We start with a nanobody modelled against ComFB, a competence protein from Bacillales.

The target sequence is: MTEPILVNVTEEIVHGLVRFLLFGPEYQTFCHCEKCEMEIAAYTLNRLPSNYVSTAEAREEVYNKLNNPIYISLLNKEIIRAIYAVGKSQNHS

The starting nanobody is: QVQLVESGGALVQPGGSLRLSCAASGRTSGIDAMTWYRQAPGKEREWVAYISWSTGSTAYEDSVKGRFTISRDDARNTVYLQMNSLKPEDTAVYYCAAEWSGRLRFHRYWGQGTQVTVSS

Modelled complex:
Amino acid sequence: MTEPILVNVTEEIVHGLVRFLLFGPEYQTFCHCEKCEMEIAAYTLNRLPSNYVSTAEAREEVYNKLNNPIYISLLNKEIIRAIYAVGKSQNHS
Amino acid sequence: QVQLVESGGALVQPGGSLRLSCAASGRTSGIDAMTWYRQAPGKEREWVAYISWSTGSTAYEDSVKGRFTISRDDARNTVYLQMNSLKPEDTAVYYCAAEWSGRLRFHRYWGQGTQVTVSS
């Protein structure tokens, strides 16, 4: 038996994948500060449906369900779009 | 690819404390969440504690709530499980798991486990 949580599974995935791509070899010249990561994530998340769950078990089920080529292709497209949108327009103070 | 190494398991008396560590290495930028599981002899593996990498939100299995604390050190890519007020029923192999997102798939990585034994 587990305590209830409130977690957006899409947000967790996007956060991880944004960091994976941004710290990869293709985006080394883009800013890697926490503000830019969060802006890229926010840009992406505002263009994707959310997947809220209230238990750890439900989180695991949804995570596994979203692990499919259609969803992953959508994630990559939206994140890459976000990296360029945020990276081109950023003024890092 | 991510490698997870657990450490800190030991023999301890009831009421004692231990701190488990799980150090992640490799392509760790894709980590979504880290979870501790445990498996006692003859029992199914059970979920123990969870931490979200995006928000830092945590959750605990009821039997450890108030006694165990999961935390993270982003600079070292390490997750900890502070275990206080240990009981014989906490005896198990403790496993760390990382949920990870890569370009082509999501994946769950497992450590090899660390043994915690609580006995008088």
């Amino acid at each position: 038996m587990t305590e209830p949580i409130l977690v957006n599974v899409t947000e967790e995935i996007v956060h991880g994948l944004v960091r994976f791509l941004l710290f990869g070899p293709e985006y080394q010249t883009f800013c890697h500060c926490e503000k830019c990561e969060m802006e890229i994530a926010a840009y992406t998340l505002n263009r994707l449906p959310s997947n809220y769950v209230s238990t750890a078990e439900a989180r695991e089920e949804v995570y596994n369900k979203l692990n499919n080529p259609i969803y992953i292709s959508l994630l990559n497209k939206e994140i890459i779009r976000a990296i360029y949108a945020v990276g081109k327009s950023q003024n890092h103070s | 690819q991510v490698q997870l190494v657990e450490s800190g398991g030991a023999l301890v008396q009831p009421g004692g404390s231990l701190r488990l560590s799980c150090a992640a290495s490799g392509r760790t930028s894709g980590i979504d969440a880290m979870t501790w599981y445990r498996q006692a002899p003859g029992k199914e593996r059970e979920w123990v504690a969870y931490i979200s990498w995006s928000t830092g939100s945590t959750a605990y299995e009821d039997s450890v709530k108030g006694r165990f604390t999961i935390s993270r050190d982003d600079a070292r890519n390490t997750v900890y499980l502070q275990m206080n007020s240990l009981k014989p029923e906490d005896t198990a192999v403790y496993y760390c798991a990382a949920e990870w997102s890569g370009r082509l798939r999501f994946h769950r990585y497992w450590g090899q486990g660390t043994q915690v034994t609580v006995s008088s």

Every structure and binding outcome here comes from computation rather than experiment. Residues are numbered sequentially along each chain, not by an antibody scheme.

The nanobody sits on a mostly helical surface. From CDR3, F106 nestles among target I13, Y63, L66, N67, Y71, I72 and L75, while E99 and R108 form salt bridges with target R59 and E60, respectively. CDR2 hydrogen-bonds to target E12 through Y50 and S52, CDR1 reaches target R19 and F20, and the framework meets the target's N-terminal loop. We compare each mutant with the current lead, beginning with this design.

## A59L/E99D

The double substitution A59L/E99D is expected to hurt binding. In CDR2, A59 only grazes target E3 and I5, while E99 pairs with target R59 and rests against Y63. The mutant adds bulk at one site and shortens the acid at the other. It has no reliable pose, and we cannot separate the two effects.

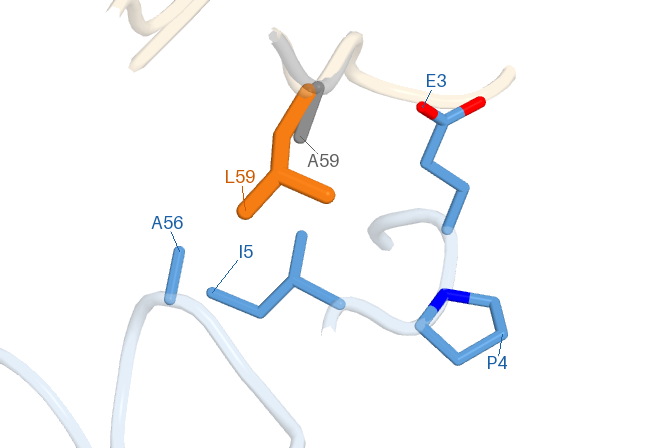
A59L laid onto the lead's pose, with the old side chain gray, the new one orange and target E3, P4, I5 and A56 blue. Dashes in these pictures mark polar contacts in a single prediction; the text follows the consensus of the predictions, so the two can differ.

## S101V

S101V, in CDR3, is predicted to be harmful. The serine lies against target L17, seemingly a good partner for valine, yet the mutant cannot be placed with confidence. Perhaps a branched side chain needs more room than this spot offers.

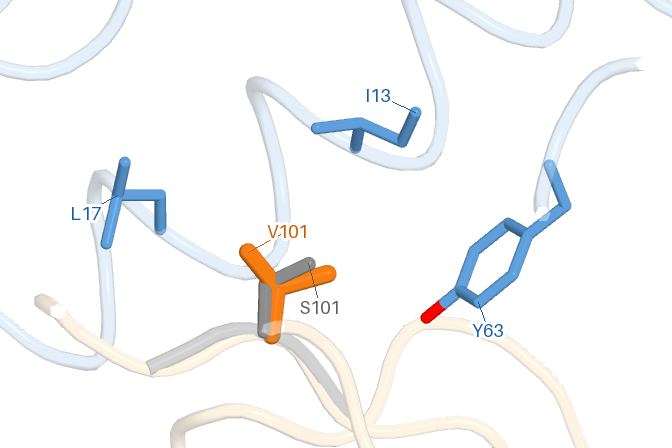
S101V beside target I13, L17 and Y63.

## A33W

In CDR1, A33W is expected to reduce affinity. The alanine just brushes target R59, and with tryptophan the docking becomes uncertain. The large ring may crowd an arginine that binder Y50 and E99 already engage.

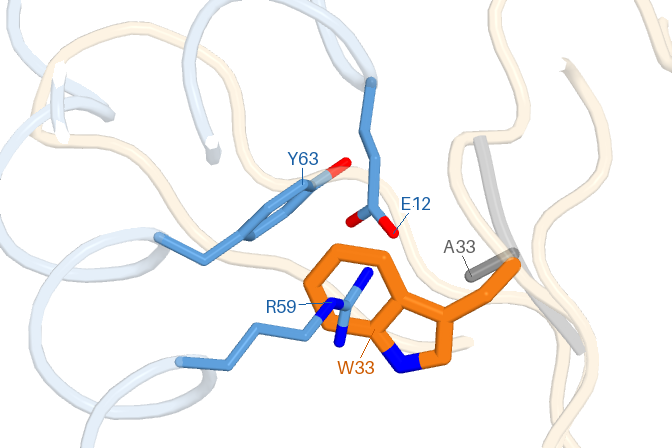
A33W laid onto the lead's pose, near target E12, R59 and Y63.

## F106Y

F106Y adds only a hydroxyl, but is expected to hurt. The phenylalanine occupies a largely hydrophobic pocket, and its backbone hydrogen-bonds to target N67. Tyrosine yields no dependable pose, plausibly because a polar group is costly to bury among residues such as target I13, L66 and L75.

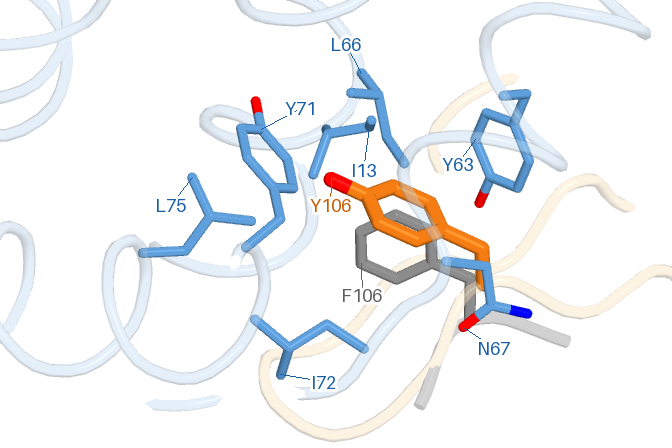
F106Y laid onto the lead's pose, among target I13, Y63, L66, N67, Y71, I72 and L75.

## W100E/F106Y

The pair W100E/F106Y is also predicted to be harmful. In the lead, W100 leans on target F20 and makes a backbone hydrogen bond to Y63. Glutamate trades that aromatic surface for a charge, and the pose is unresolved. Since F106Y is unfavorable by itself, we learn little about W100E.

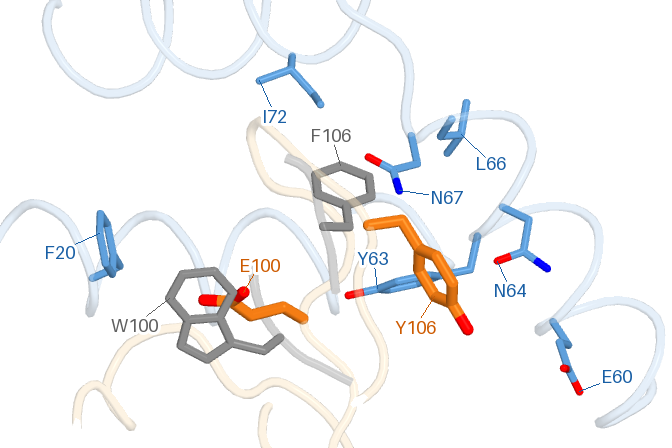
W100E/F106Y laid onto the lead's pose, with target residues including F20, Y63, L66 and N67.

## S29R/A33V

S29R/A33V, both in CDR1, is predicted to be harmless but no improvement, so we keep the lead. Where S29 touches target R19, arginine also reaches F23 and forms a backbone hydrogen bond with F20. V33 fits against target E12 and R59. However, binder D32 stops packing against target Y63, and binder Y50 loses its hydrogen bond to target R59. The gains and losses may cancel.

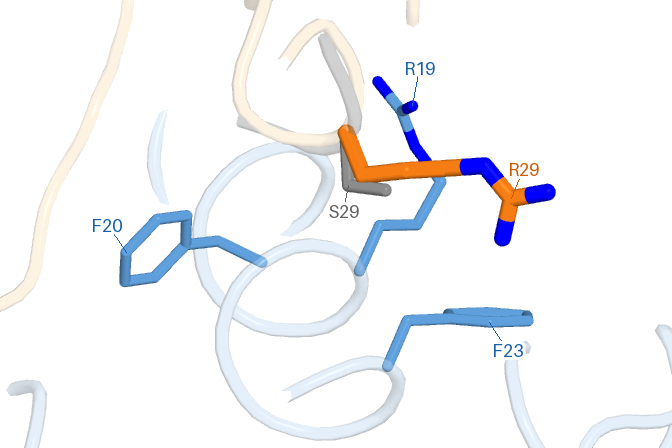
S29R beside target R19, F20 and F23.

## S29A

S29A is expected to enhance affinity, and this mutant becomes the current lead. Alanine keeps the contact with target R19 and adds F23, while binder R103 now settles against target F20. A small nonpolar group probably suits this aromatic edge better than a hydroxyl does.

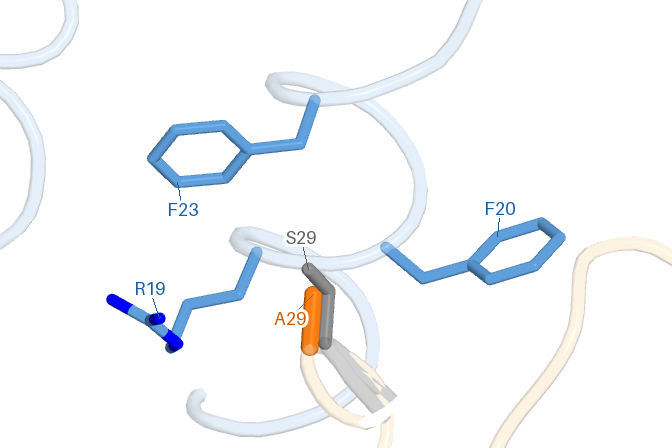
S29A beside target R19, F20 and F23.

## I31Y/S54Y

I31Y/S54Y is expected to hurt badly. In CDR1, I31 only skims target H15 and G16, and in CDR2, S54 sits against that same histidine. With both tyrosines, no convincing pose emerges. The rings may crowd this helix, though either one could be responsible.

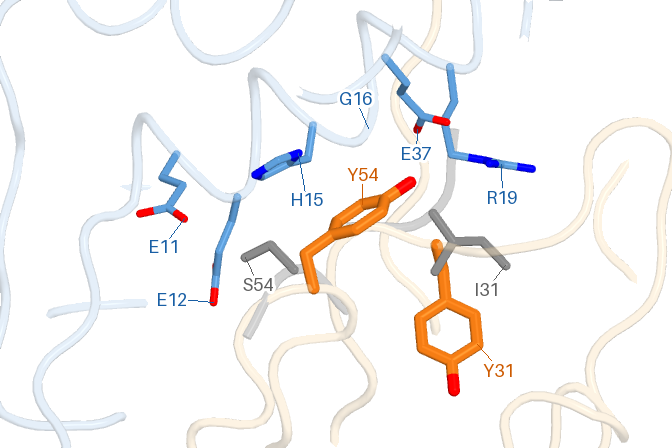
I31Y/S54Y with target E11, E12, H15, G16, R19 and E37.

## S54R

On its own, S54R is expected to reduce affinity sharply. Target E11 and E12 are nearby, so a positive charge might look attractive. Yet the serine's contact with target H15 gives way to an uncertain pose, suggesting that fit matters more here than charge.

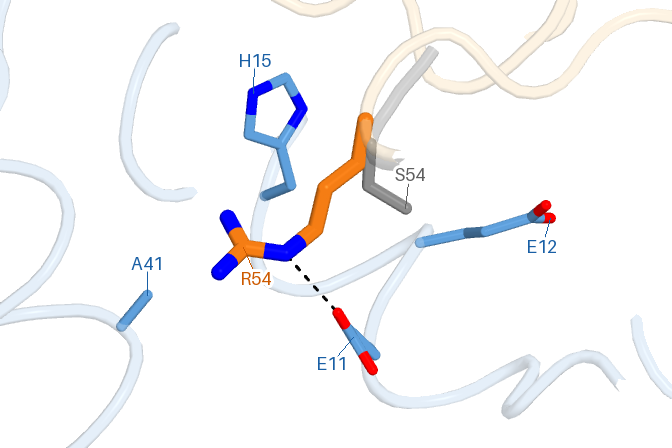
S54R near target E11, E12, H15 and A41.

## A59F/E99V

The combination A59F/E99V is predicted to be harmful. Phenylalanine adds a ring where alanine scarcely reaches target E3 and I5, and valine cannot make the salt bridge from E99 to target R59. Either could matter, and there is no trustworthy structure to decide between them.

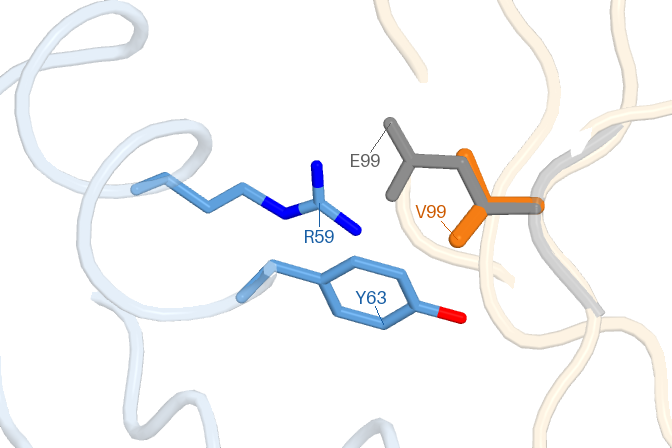
E99V laid onto the lead's pose, beside target R59 and Y63.

## Y50D/E99L

Y50D/E99L is predicted to be very harmful. Binder Y50 hydrogen-bonds to target E12 and R59 and lies along the arginine, which E99 also holds. The mutant cannot be docked reliably. Leucine removes a charge partner for target R59, and aspartate may be both too short to replace tyrosine and repelled by target E12.

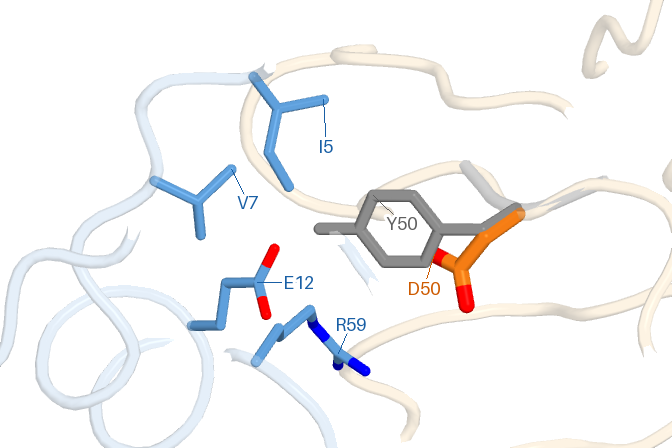
Y50D laid onto the lead's pose, near target I5, V7, E12 and R59.

## R105G

In CDR3, R105G is expected to help, and it joins S29A in the current lead. Arginine and glycine alike make only glancing contact with target N67 and I72. Elsewhere, the model loses the Y50 hydrogen bond and E99 salt bridge to target R59, along with the W100 backbone bond to target Y63. The contacts therefore do not explain the gain. One possibility is that glycine eases the loop's turn beside F106.

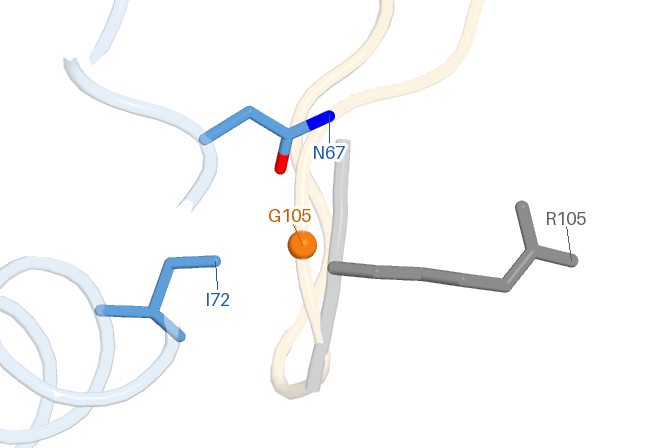
R105G beside target N67 and I72.

## R108Y

With R108Y, affinity is expected to fall steeply. The CDR3 arginine forms a salt bridge with target E60, which neutral tyrosine cannot reproduce, and the mutant has no well-defined pose. That points to a need for positive charge here, although the ring's shape could also contribute.

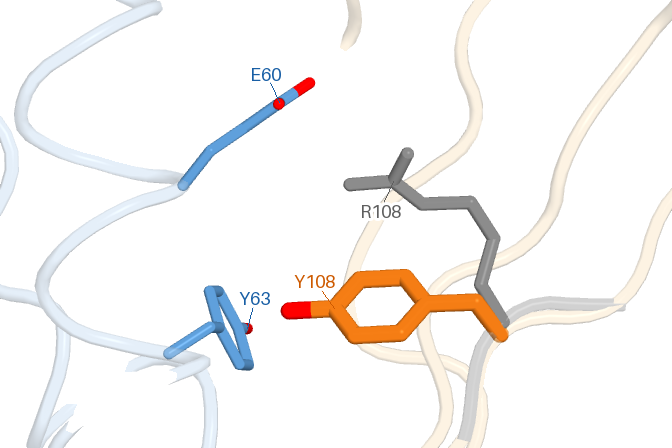
R108Y laid onto the lead's pose, near target E60 and Y63.

## A29I/R108K

A29I/R108K is expected to hurt. Isoleucine keeps alanine's contacts with target R19 and F23 and adds F20, while lysine preserves the bridge to target E60. Binder A59 also meets target E3, and E99 regains its bridge to target R59. Nothing in these contacts accounts for the loss, and neither substitution is isolated. A fuller interface need not be a more favorable one.

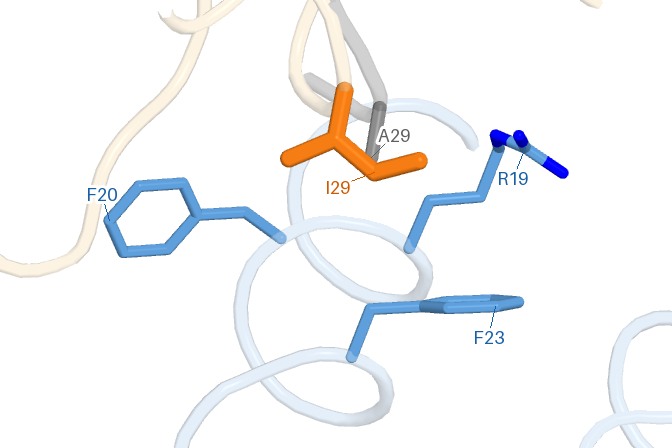
A29I beside target R19, F20 and F23.

## L104G

L104G is expected to leave affinity about the same, and the lead stays as it is. Both leucine and glycine sit at the fringe of target I72, so this CDR3 side chain appears to contribute little.

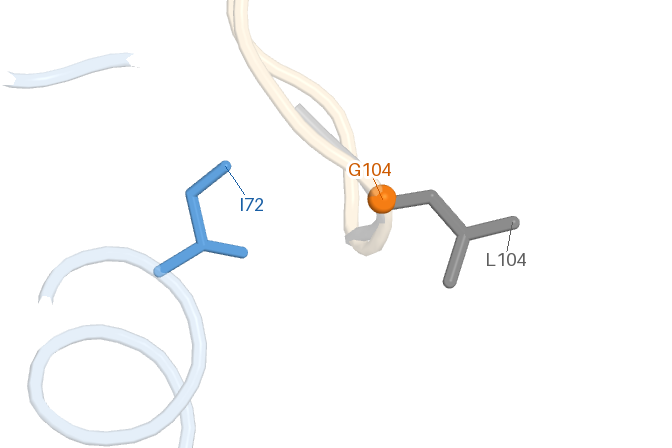
L104G beside target I72.

## S54T

S54T is predicted to be strongly harmful. Threonine rests against target H15 just as serine does, so the contacts offer no explanation. Because the hydroxyl is retained, we can infer that the added methyl is poorly tolerated, either by the interface or by the CDR2 backbone.

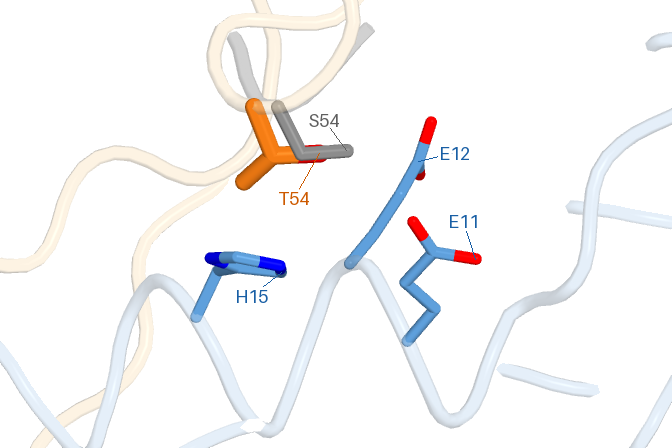
S54T near target E11, E12 and H15.

## D32R

Reversing a CDR1 charge with D32R is expected to reduce affinity. Arginine keeps the aspartate's contact with target E12 and its hydrogen bond to Y63, and adds packing against that tyrosine. The bridge from binder E99 to target R59 also returns. But the new positive charge lies close to target R59, and repulsion may outweigh those gains.

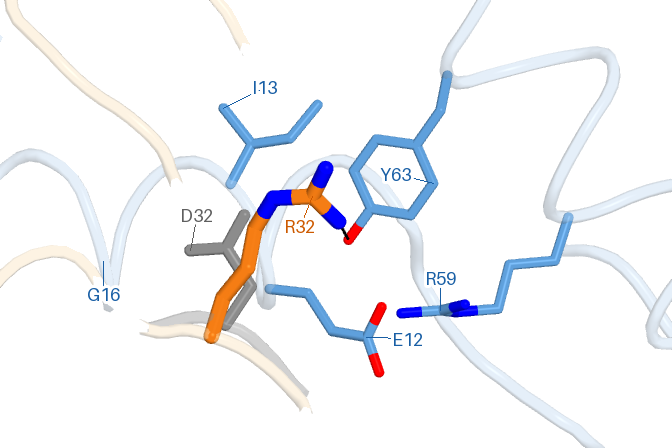
D32R among target E12, I13, G16, R59 and Y63.

## E99D/L104G

E99D/L104G is predicted to be helpful, and both substitutions enter the current lead. In the preceding lead, E99 makes only faint contact with target R59 and Y63. The shorter aspartate forms a salt bridge with the first and presses against the second, despite the like charge of target E60 nearby. Binder position 104 remains marginal to target I72.

Since L104G alone is neutral, E99D probably drives the gain, perhaps aided by a more flexible loop. That casts suspicion on the leucine in A59L/E99D, although the background there is different.

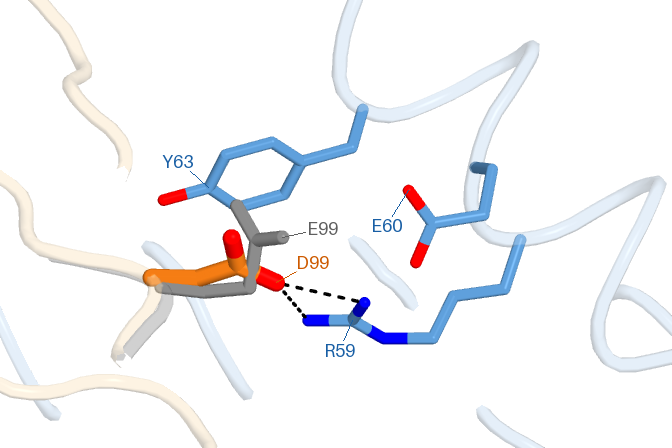
E99D beside target R59, E60 and Y63.

## S54M

S54M is expected to hurt severely. Methionine keeps the serine's contact with target H15 and extends to E11, so the loss is not evident from the contacts. Alongside the results for arginine and threonine, it suggests that this position needs a very small side chain.

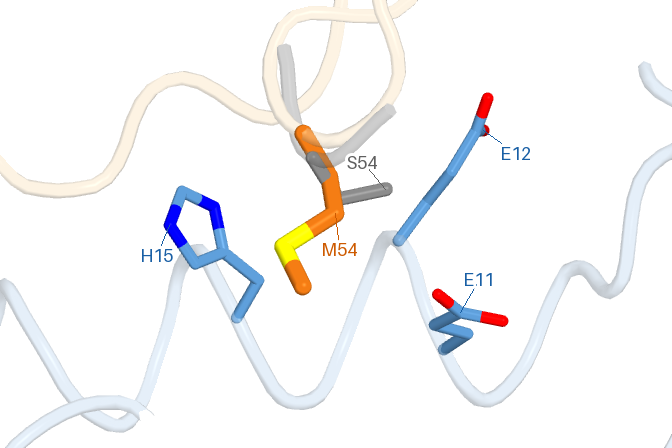
S54M near target E11, E12 and H15.

## What ComFB wants from a binder

The best design overall is S29A/E99D/L104G/R105G. It has a confidently modelled interface and is predicted to bind far better than the start.

Its sequence is: QVQLVESGGALVQPGGSLRLSCAASGRTAGIDAMTWYRQAPGKEREWVAYISWSTGSTAYEDSVKGRFTISRDDARNTVYLQMNSLKPEDTAVYYCAADWSGRGGFHRYWGQGTQVTVSS

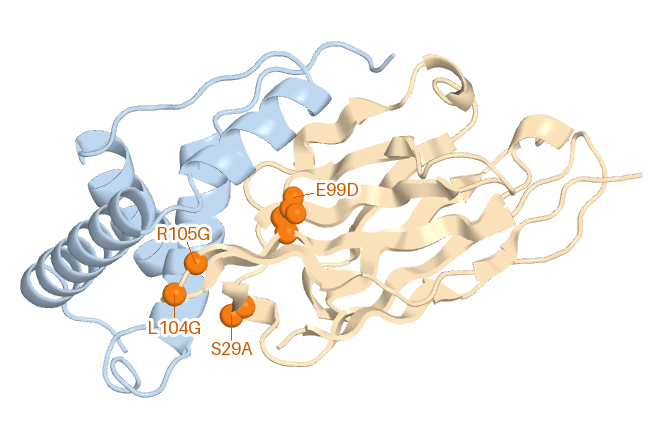
The final complex, with the target pale blue, the binder pale orange and the side chains that differ from the start as orange spheres.

The predictions favor an interface built around binder F106 in the hydrophobic pocket, with W100 against target F20 and a small S101 against target L17. Beside these, they favor complementary charges: an acid at binder position 99 for target R59, best as aspartate alongside G104, and arginine at 108 for target E60. In CDR2, the preferred design keeps Y50 and S52 hydrogen-bonded to target E12, and S54 against target H15. Small residues do well at the edges, with alanine at binder position 29 and glycine at 105.

The predictions argue against enlarging binder S54, where every replacement tried carries a large penalty. They also disfavor tyrosine at binder position 106 or 108, tryptophan at 33, valine at 101, and arginine at 32 near target R59. Bulk at binder position 59 and loss of the acid at 99 look unfavorable too, though we see those only in double mutants.